# Side-chain swaps in a minibinder against a putative archaeal urease

The starting design was an 81-residue helical minibinder modelled against a putative urease, possibly a single domain of it, from a Nitrosopumilales archaeon.

Target: MILINTFVKGDPDVPPITPKFEYDSSSEKIFLNGVNLIKDRLARNLRINLYETLMLYCAYIVSELRSGKTVASIQENANRILSPDKVMIGVPESIRKIVFDVIIDDRSKEIVTFEEPIPIVNYILIHKSEND

Starting binder: STKEINPAFFDVASELGQFMFQNGSLDRGDPEVLALLRRWVALEREATPAERRKAAEYAKIFFTDDQLPELRATLDAVAAE

Co-folded model of the target and the binder:
């Protein structure tokens, strides 16, 4: 059983958000259906909002942990999941830092932190370099 | 000041967006949803055009392009009551 609680910090002029969003593996089929709808939107070049973004990140964390990946690896690769053009305007600025409290079988706790997971300035420079 | 009204718009937008995300709709029969819609309408009545534009920007964070027309129609219906 995996529970994930999400805490979000944006730019200083963005009010803090405590979304009532948590992953619970007992409702995994509903969660995975929601993730598939989000992936379908992205495949159709439709932008996703803040809550859809958080759901996608929770799915990424769960999938990577179940595959035996480390928290360090999960955090290191988080900025490759979404580019600014995939999300509604204002979302990157609203989620400069995300802290996920991951509770496994009511006993183990992992803290997963994404720092600037949708980089606005560095995305252009990084992706230009990779394409060249 | 615009600072005070803009954070209030942000808070209401985030709460309505969470209801839309969790339930797939904004049910006016739900007292919490209706109260939030009424609060948004009240904020719009006090807002300058610039503050209303900022509110529209905030709504984009918590809704999708296909949900925004539903939000607008629902707010208009509540305002007409």
């Amino acid at each position: 059983m995996i529970l994930i609680n999400t805490f979000v910090k944006g730019d200083p002029d963005v009010p803090p958000i405590t979304p009532k969003f948590e992953y619970d593996s007992s409702s995994e089929k509903i969660f995975l259906n929601g993730v598939n709808l989000i992936k379908d939107r992205l495949a159709r070049n439709l932008r996703i909002n803040l809550y859809e973004t958080l759901m996608l990140y929770c799915a990424y964390i769960v999938s990577e942990l179940r595959s035996g990946k480390t928290v360090a690896s999960i955090q290191e690769n988080a900025n490759r999941i979404l580019s600014p053009d995939k999300v509604m305007i204002g979302v990157p600025e609203s989620i400069r830092k995300i802290v996920f409290d991951v509770i496994i079988d009511d006993r183990s706790k992992e803290i997963v932190t994404f720092e600037e997971p949708i980089p606005i300035v560095n995305y252009i420079l990084i992706h230009k370099s990779e394409n060249d | 000041s615009t600072k005070e009204i803009n954070p209030a718009f942000f808070d209401v937008a985030s709460e309505l967006g969470q209801f839309m995300f969790q339930n797939g709709s904004l049910d006016r029969g739900d007292p919490e949803v209706l109260a939030l819609l009424r609060r948004w309408v009240a904020l719009e009545r006090e807002a300058t055009p610039a503050e209303r534009r900022k509110a529209a920007e905030y709504a984009k964070i918590f809704f999708t392009d296909d949900q925004l027309p539903e939000l607008r129609a629902t707010l208009d219906a509540v305002a007409a009551e």

The binder's helix 1 lay across target V14, P15, I17, K20, F21, Y51, E52 and M55. The end of helix 3 and the following loop met target R41, N49, L50 and M88 to G90. All structures and binding effects here were computed, and however believable, none was measured.

Each trial made swaps in the template, meaning the best binder so far.

## Trial 1: F62H and D65L

Binder F62, in helix 3, rested against target I17, L50 and Y51, and loop residue D65 against target M88. The swaps were predicted to weaken binding greatly. H62 hydrogen-bonded to target Y51 but lost L50 and the backbone bond to N49, while L65 still met M88. A polar ring may suit this hydrophobic patch poorly.

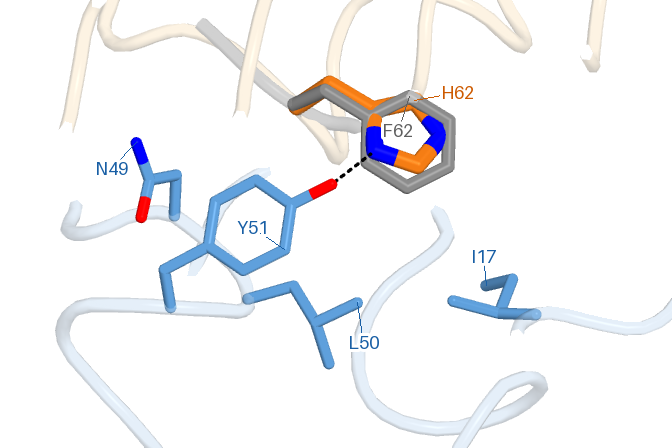
F62H beside target I17, N49, L50 and Y51, with the old side chain gray, the new one orange and target residues blue. These views use one predicted model apiece and draw its polar contacts as dashes; the text goes by what most predictions agree on, which may be fewer bonds.

## Trial 2: F10V, G17I, D65V and Q67T

Binder F10, in helix 1, covered target V14, P15 and I17. Binder G17, D65 and Q67 grazed or touched target Y51, M88 and N49, respectively. A large predicted loss followed, and the binder could not be placed reliably. Shrinking F10 or crowding position 17 could have contributed.

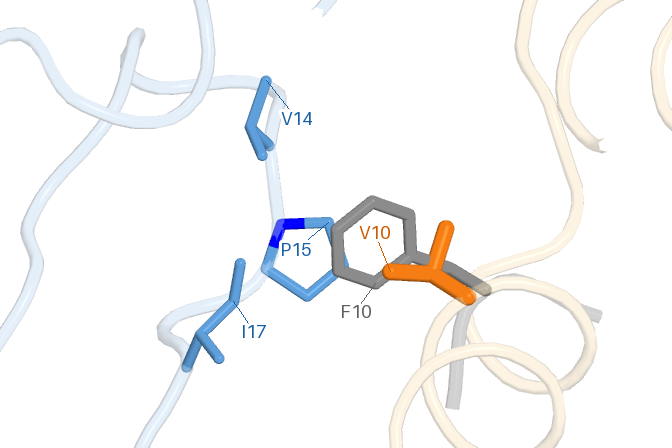
F10V near target V14, P15 and I17, with the variant overlaid on the earlier pose.

## Trial 3: F21W and F63S

Binder F21, in helix 1, nestled among target F21, Y51, E52 and M55, while loop residue F63 skimmed target N49 and M88. Predicted binding was sharply reduced. W21 exchanged target F21 for I38, and S63 remained marginal. The larger ring may have fitted poorly, or losing F63 may have loosened the binder's loop.

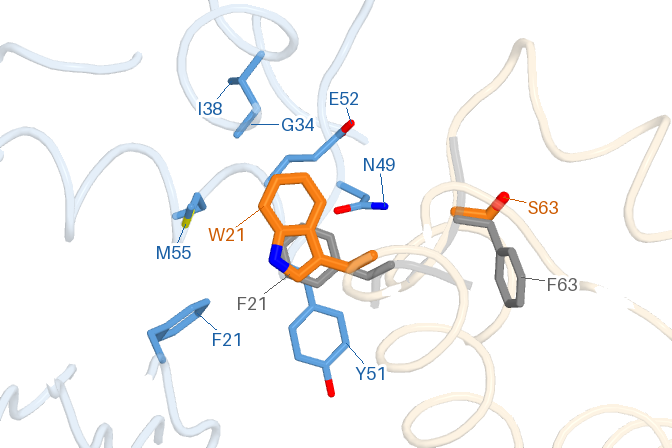
F21W and F63S with target F21, I38, N49, Y51, E52 and M55.

## Trial 4: F10L and F62M

Both binder phenylalanines touched target I17, within neighboring hydrophobic patches. Replacing them was predicted to weaken binding severely. The binder took a different pose, with L10 against target L37 and R41, and M62 against E52. The two rings may together have helped set its orientation.

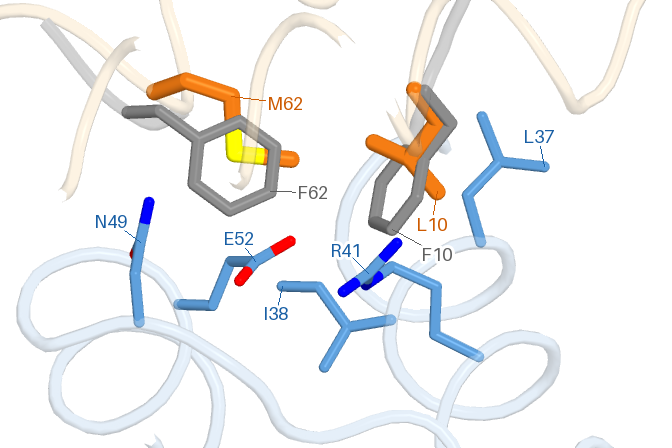
F10L and F62M near target L37, R41 and E52, with the old binder overlaid on the new pose.

## Trial 5: S14R, K60E, F62A and F63W

The backbone of binder S14 hydrogen-bonded to target Y51, and binder K60 lay against target M88 and I89. Binder F62 covered its hydrophobic patch, with F63 at the margin. The predicted loss was large, and no dependable pose emerged. Alanine probably left the patch uncovered, though any of the swaps could have mattered.

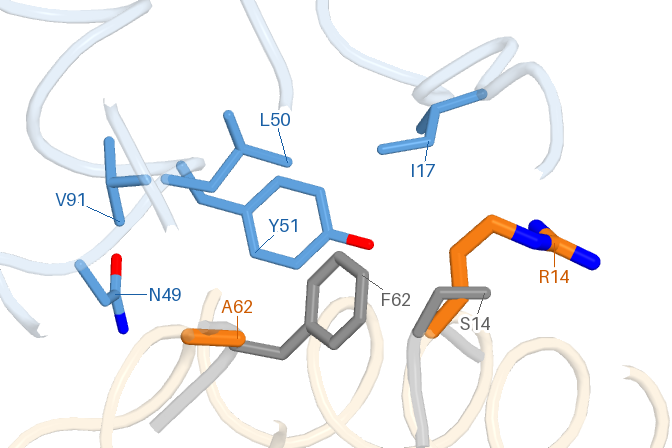
S14R and F62A near target I17, L50 and Y51, with the variant overlaid on the earlier pose.

## Trial 6: P7I, G17A, F21W and F63A

Binder P7 had no steady contact, G17 and F63 only brushed the target, and binder F21 sat beside target Y51 and M55. Predicted binding was greatly reduced, and the placement became uncertain. As in trial 3, tryptophan at 21 accompanied removal of F63, so their effects could not be separated.

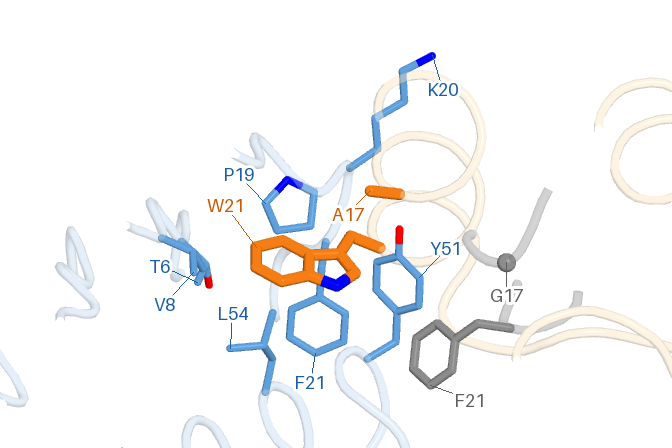
F21W and G17A near target P19, K20, F21 and Y51, with the variant overlaid on the earlier pose.

## Trial 7: F10L and L68F

Binder F10 spanned target V14, P15 and I17, whereas L68, in helix 4, scarcely reached target M88. This pair brought a large predicted loss and no trustworthy pose. Leucine may not replace a flat ring against the target's proline, though added bulk at 68 could also have interfered.

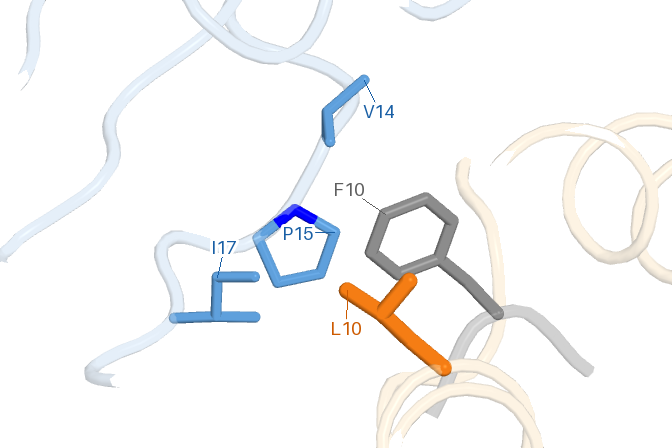
F10L beside target V14, P15 and I17.

## Trial 8: E46R and T64N

Binder E46, in helix 2, made no steady contact, and loop residue T64 leaned on target R41 and N49. The swaps were predicted to strengthen binding greatly, and this variant became the template. N64 kept target R41 and added hydrogen bonds to N49 and E52, while R46 stayed clear. The amide, both donor and acceptor, was the likelier cause, although it was not tested alone.

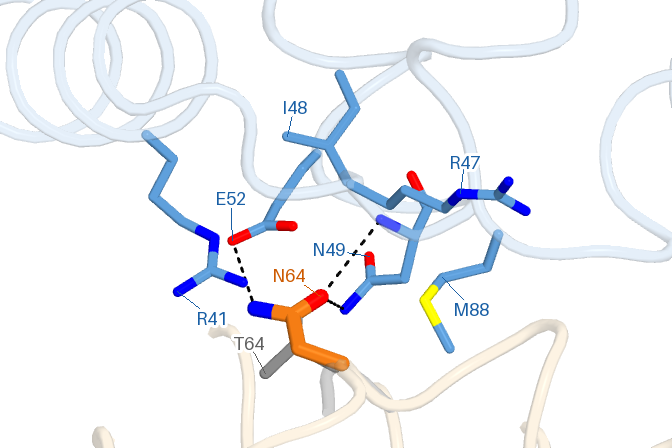
T64N among target R41, N49 and E52.

## Trial 9: N6Y, P7R, V12T and N64T

Binder N6, P7 and V12 lacked steady contacts, while N64 bonded to target N49 and E52. Predicted binding was much reduced. T64 lost both bonds, although R7 gained contacts with target P15 and P16. Because binder R46 remained, this supported a role for asparagine without isolating it.

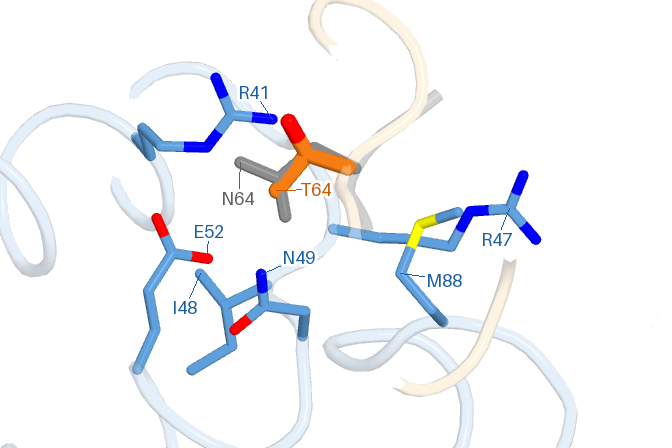
N64T among target R41, N49 and E52.

## Trial 10: Y58F and K60Q

In helix 3 of the template, Y58 had no steady partner and K60 only grazed target M88 and I89. Predicted binding was essentially unchanged, so the template was retained. F58 brushed target P15, and Q60 behaved like lysine. Neither the hydroxyl nor the charge appeared necessary.

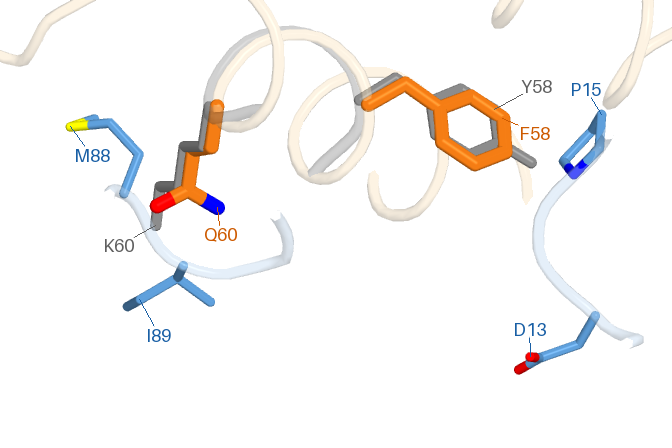
K60Q and Y58F near target D13, P15, M88 and I89.

## Trial 11: Q18V and I61E

Binder Q18, in helix 1, rested on target Y51. Binder I61, in helix 3, fitted against target L50 and G90 and shared a backbone hydrogen bond with L50. The result was a large predicted loss. V18 hardly reached target Y51, and E61 lost the packing as its backbone bond shifted to Y51. A carboxylate probably suited this nonpolar niche badly.

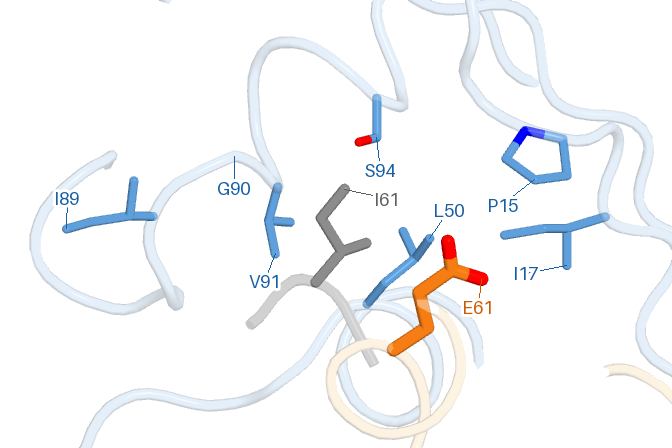
I61E near target L50, I89, G90 and V91.

## Trial 12: K60F and F62L

Binder K60 skimmed target M88 and I89, and F62 lay against target L50 and Y51. The swaps left predicted binding about the same and were not kept. F60 settled against target M88, while L62 preserved the packing and the backbone bond to N49. Position 62 apparently did not require a ring, unless F60 or new polar contacts elsewhere compensated.

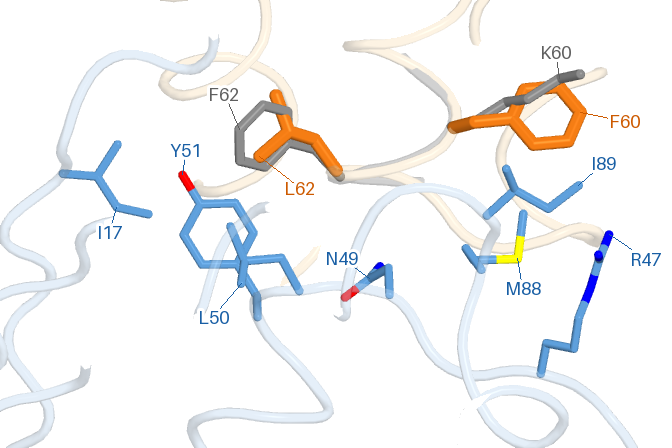
F62L and K60F with target N49, L50, Y51 and M88.

## Trial 13: Q18E, K54E, I61F and D65E

Binder Q18 met target Y51, I61 met L50 and G90, and D65 met M88. Binder K54 had no steady partner. These swaps were predicted to weaken binding markedly. The pose changed, taking F61 to target I30, F31 and M55. Phenylalanine may have outgrown the original niche, although the three glutamates confounded that reading.

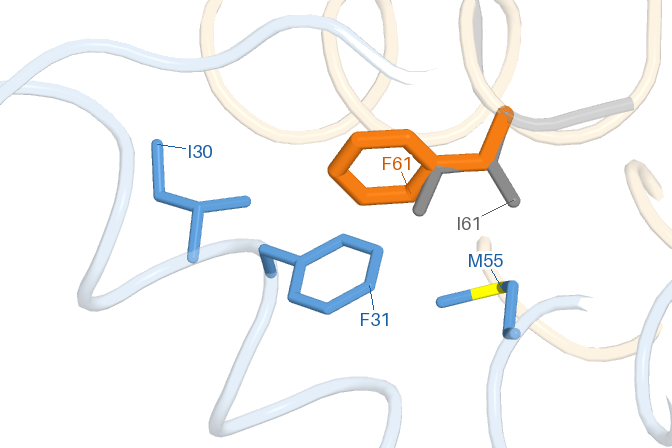
I61F near target I30, F31 and M55, with the old binder overlaid on the new pose.

## Trial 14: I61G and F63T

Binder I61 filled the space beside target L50 and G90, and F63 lightly touched target N49 and M88. Predicted binding was strongly reduced. G61 made backbone bonds to target L50 and I89 but had no side chain to pack, and binder F62 lost its bond to target N49. Backbone bonding alone seemed insufficient, though T63 may have shared responsibility.

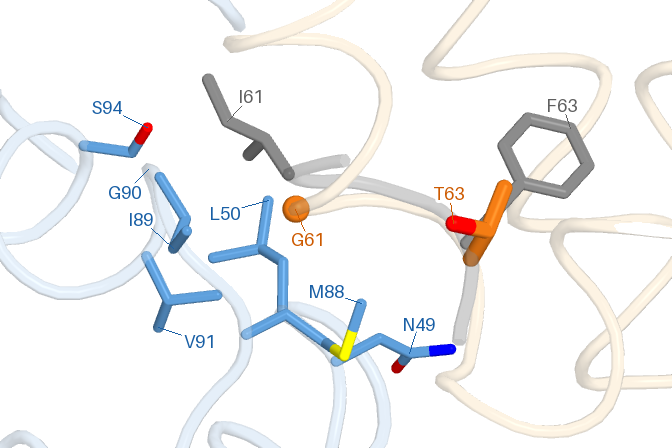
I61G and F63T near target N49, L50, I89 and G90.

## Trial 15: S14G, K60R, D66E and L68V

Binder S14 bonded to target Y51 through its backbone, and D66 formed a salt bridge with target R41. Binder K60 was peripheral, and L68 lacked steady contact. No clear predicted gain or loss resulted, and the template stood. G14 and E66 preserved their bonds, while R60 lay against target M88. Keeping the same interacting groups probably explained the tolerance.

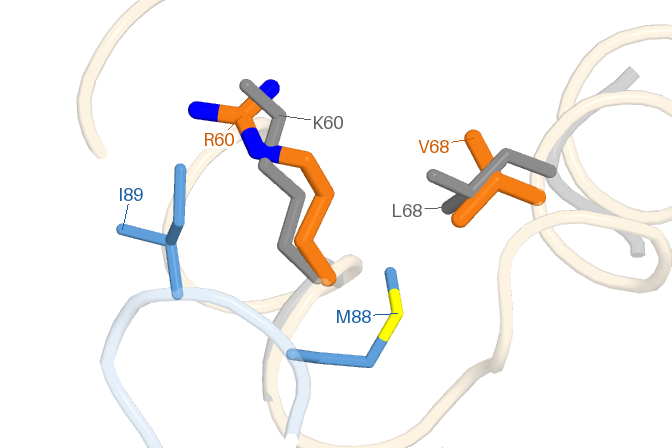
K60R and L68V near target M88 and I89.

## Trial 16: N64D and D65V

Binder N64 touched target R41 and bonded to N49 and E52, while binder D65 rested on target M88. A large predicted loss ensued. D64 formed a salt bridge with target R41 but brought its negative charge close to E52, and V65 only skimmed M88. Replacing a hydrogen-bond donor with a repelling charge plausibly outweighed the bridge.

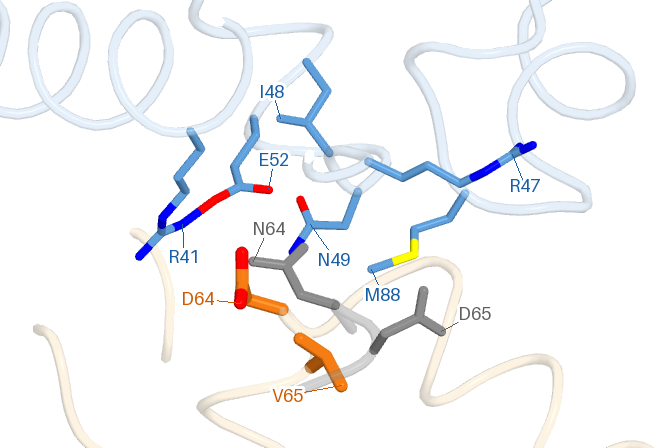
N64D and D65V with target R41, N49, E52 and M88.

## Trial 17: F21I and F63R

Binder F21 contacted target F21, Y51, E52 and M55, while F63 stayed at the rim. The pair was predicted to weaken binding substantially. I21 lost target E52 and gained a backbone bond to Y23, and R63 remained marginal. Binder S14 and Q18 both lost target Y51, suggesting that helix 1 had shifted.

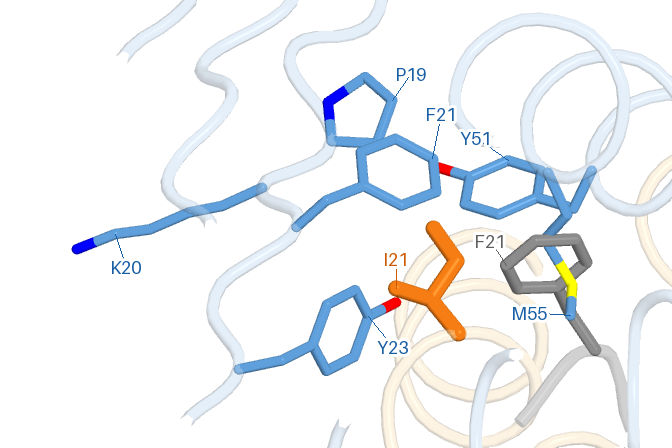
F21I near target F21, Y23, Y51 and M55, with the old binder overlaid on the new pose.

## Trial 18: D11K, K54R, T74S and D76A

None of these binder residues, in helices 1, 3 and 4, touched the target steadily. Predicted binding was improved, and the variant became the template. Only R54 reached the target, forming a salt bridge with D13. Elsewhere, binder Q67 gained a hydrogen bond to target N49, and binder F10 lost target I17. The bridge plausibly helped, but no variant isolated it.

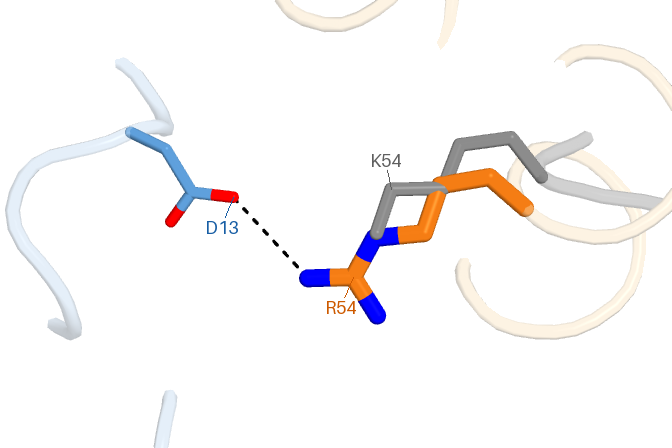
K54R beside target D13.

## The resulting design

The best design carried D11K, E46R, K54R, T64N, T74S and D76A. Its predicted binding was greatly improved over the start, and its interface was modelled with confidence.

Final binder: STKEINPAFFKVASELGQFMFQNGSLDRGDPEVLALLRRWVALERRATPAERRRAAEYAKIFFNDDQLPELRASLAAVAAE

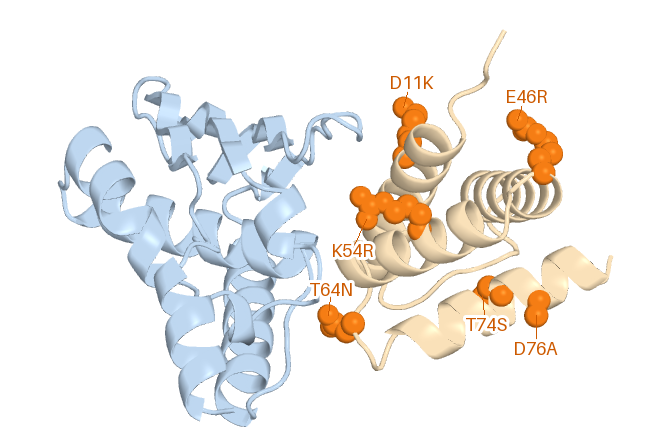
The final complex, with the target pale blue, the binder pale orange and side chains differing from the start as orange spheres.

## What the target wants

The predictions favored hydrophobic binder side chains of well-matched size: phenylalanine at 10 against target V14 and P15, phenylalanine at 21 beside target Y51 and M55, isoleucine at 61 against target L50 and G90, and phenylalanine or leucine at 62 over target L50 and Y51. Around them, they favored a neutral amide at 64 bonding to target E52, an acid at 66 facing target R41, and probably arginine at 54 facing target D13. Binder position 60 accepted varied chemistry.

The predictions disfavored resizing residues 10, 21 or 61, placing polar or tiny side chains at 61 or 62, and bringing an acid near target E52. Every variant replacing binder Q18, F63 or D65 also showed a predicted loss, but always alongside other swaps, so retaining those residues was a precaution only.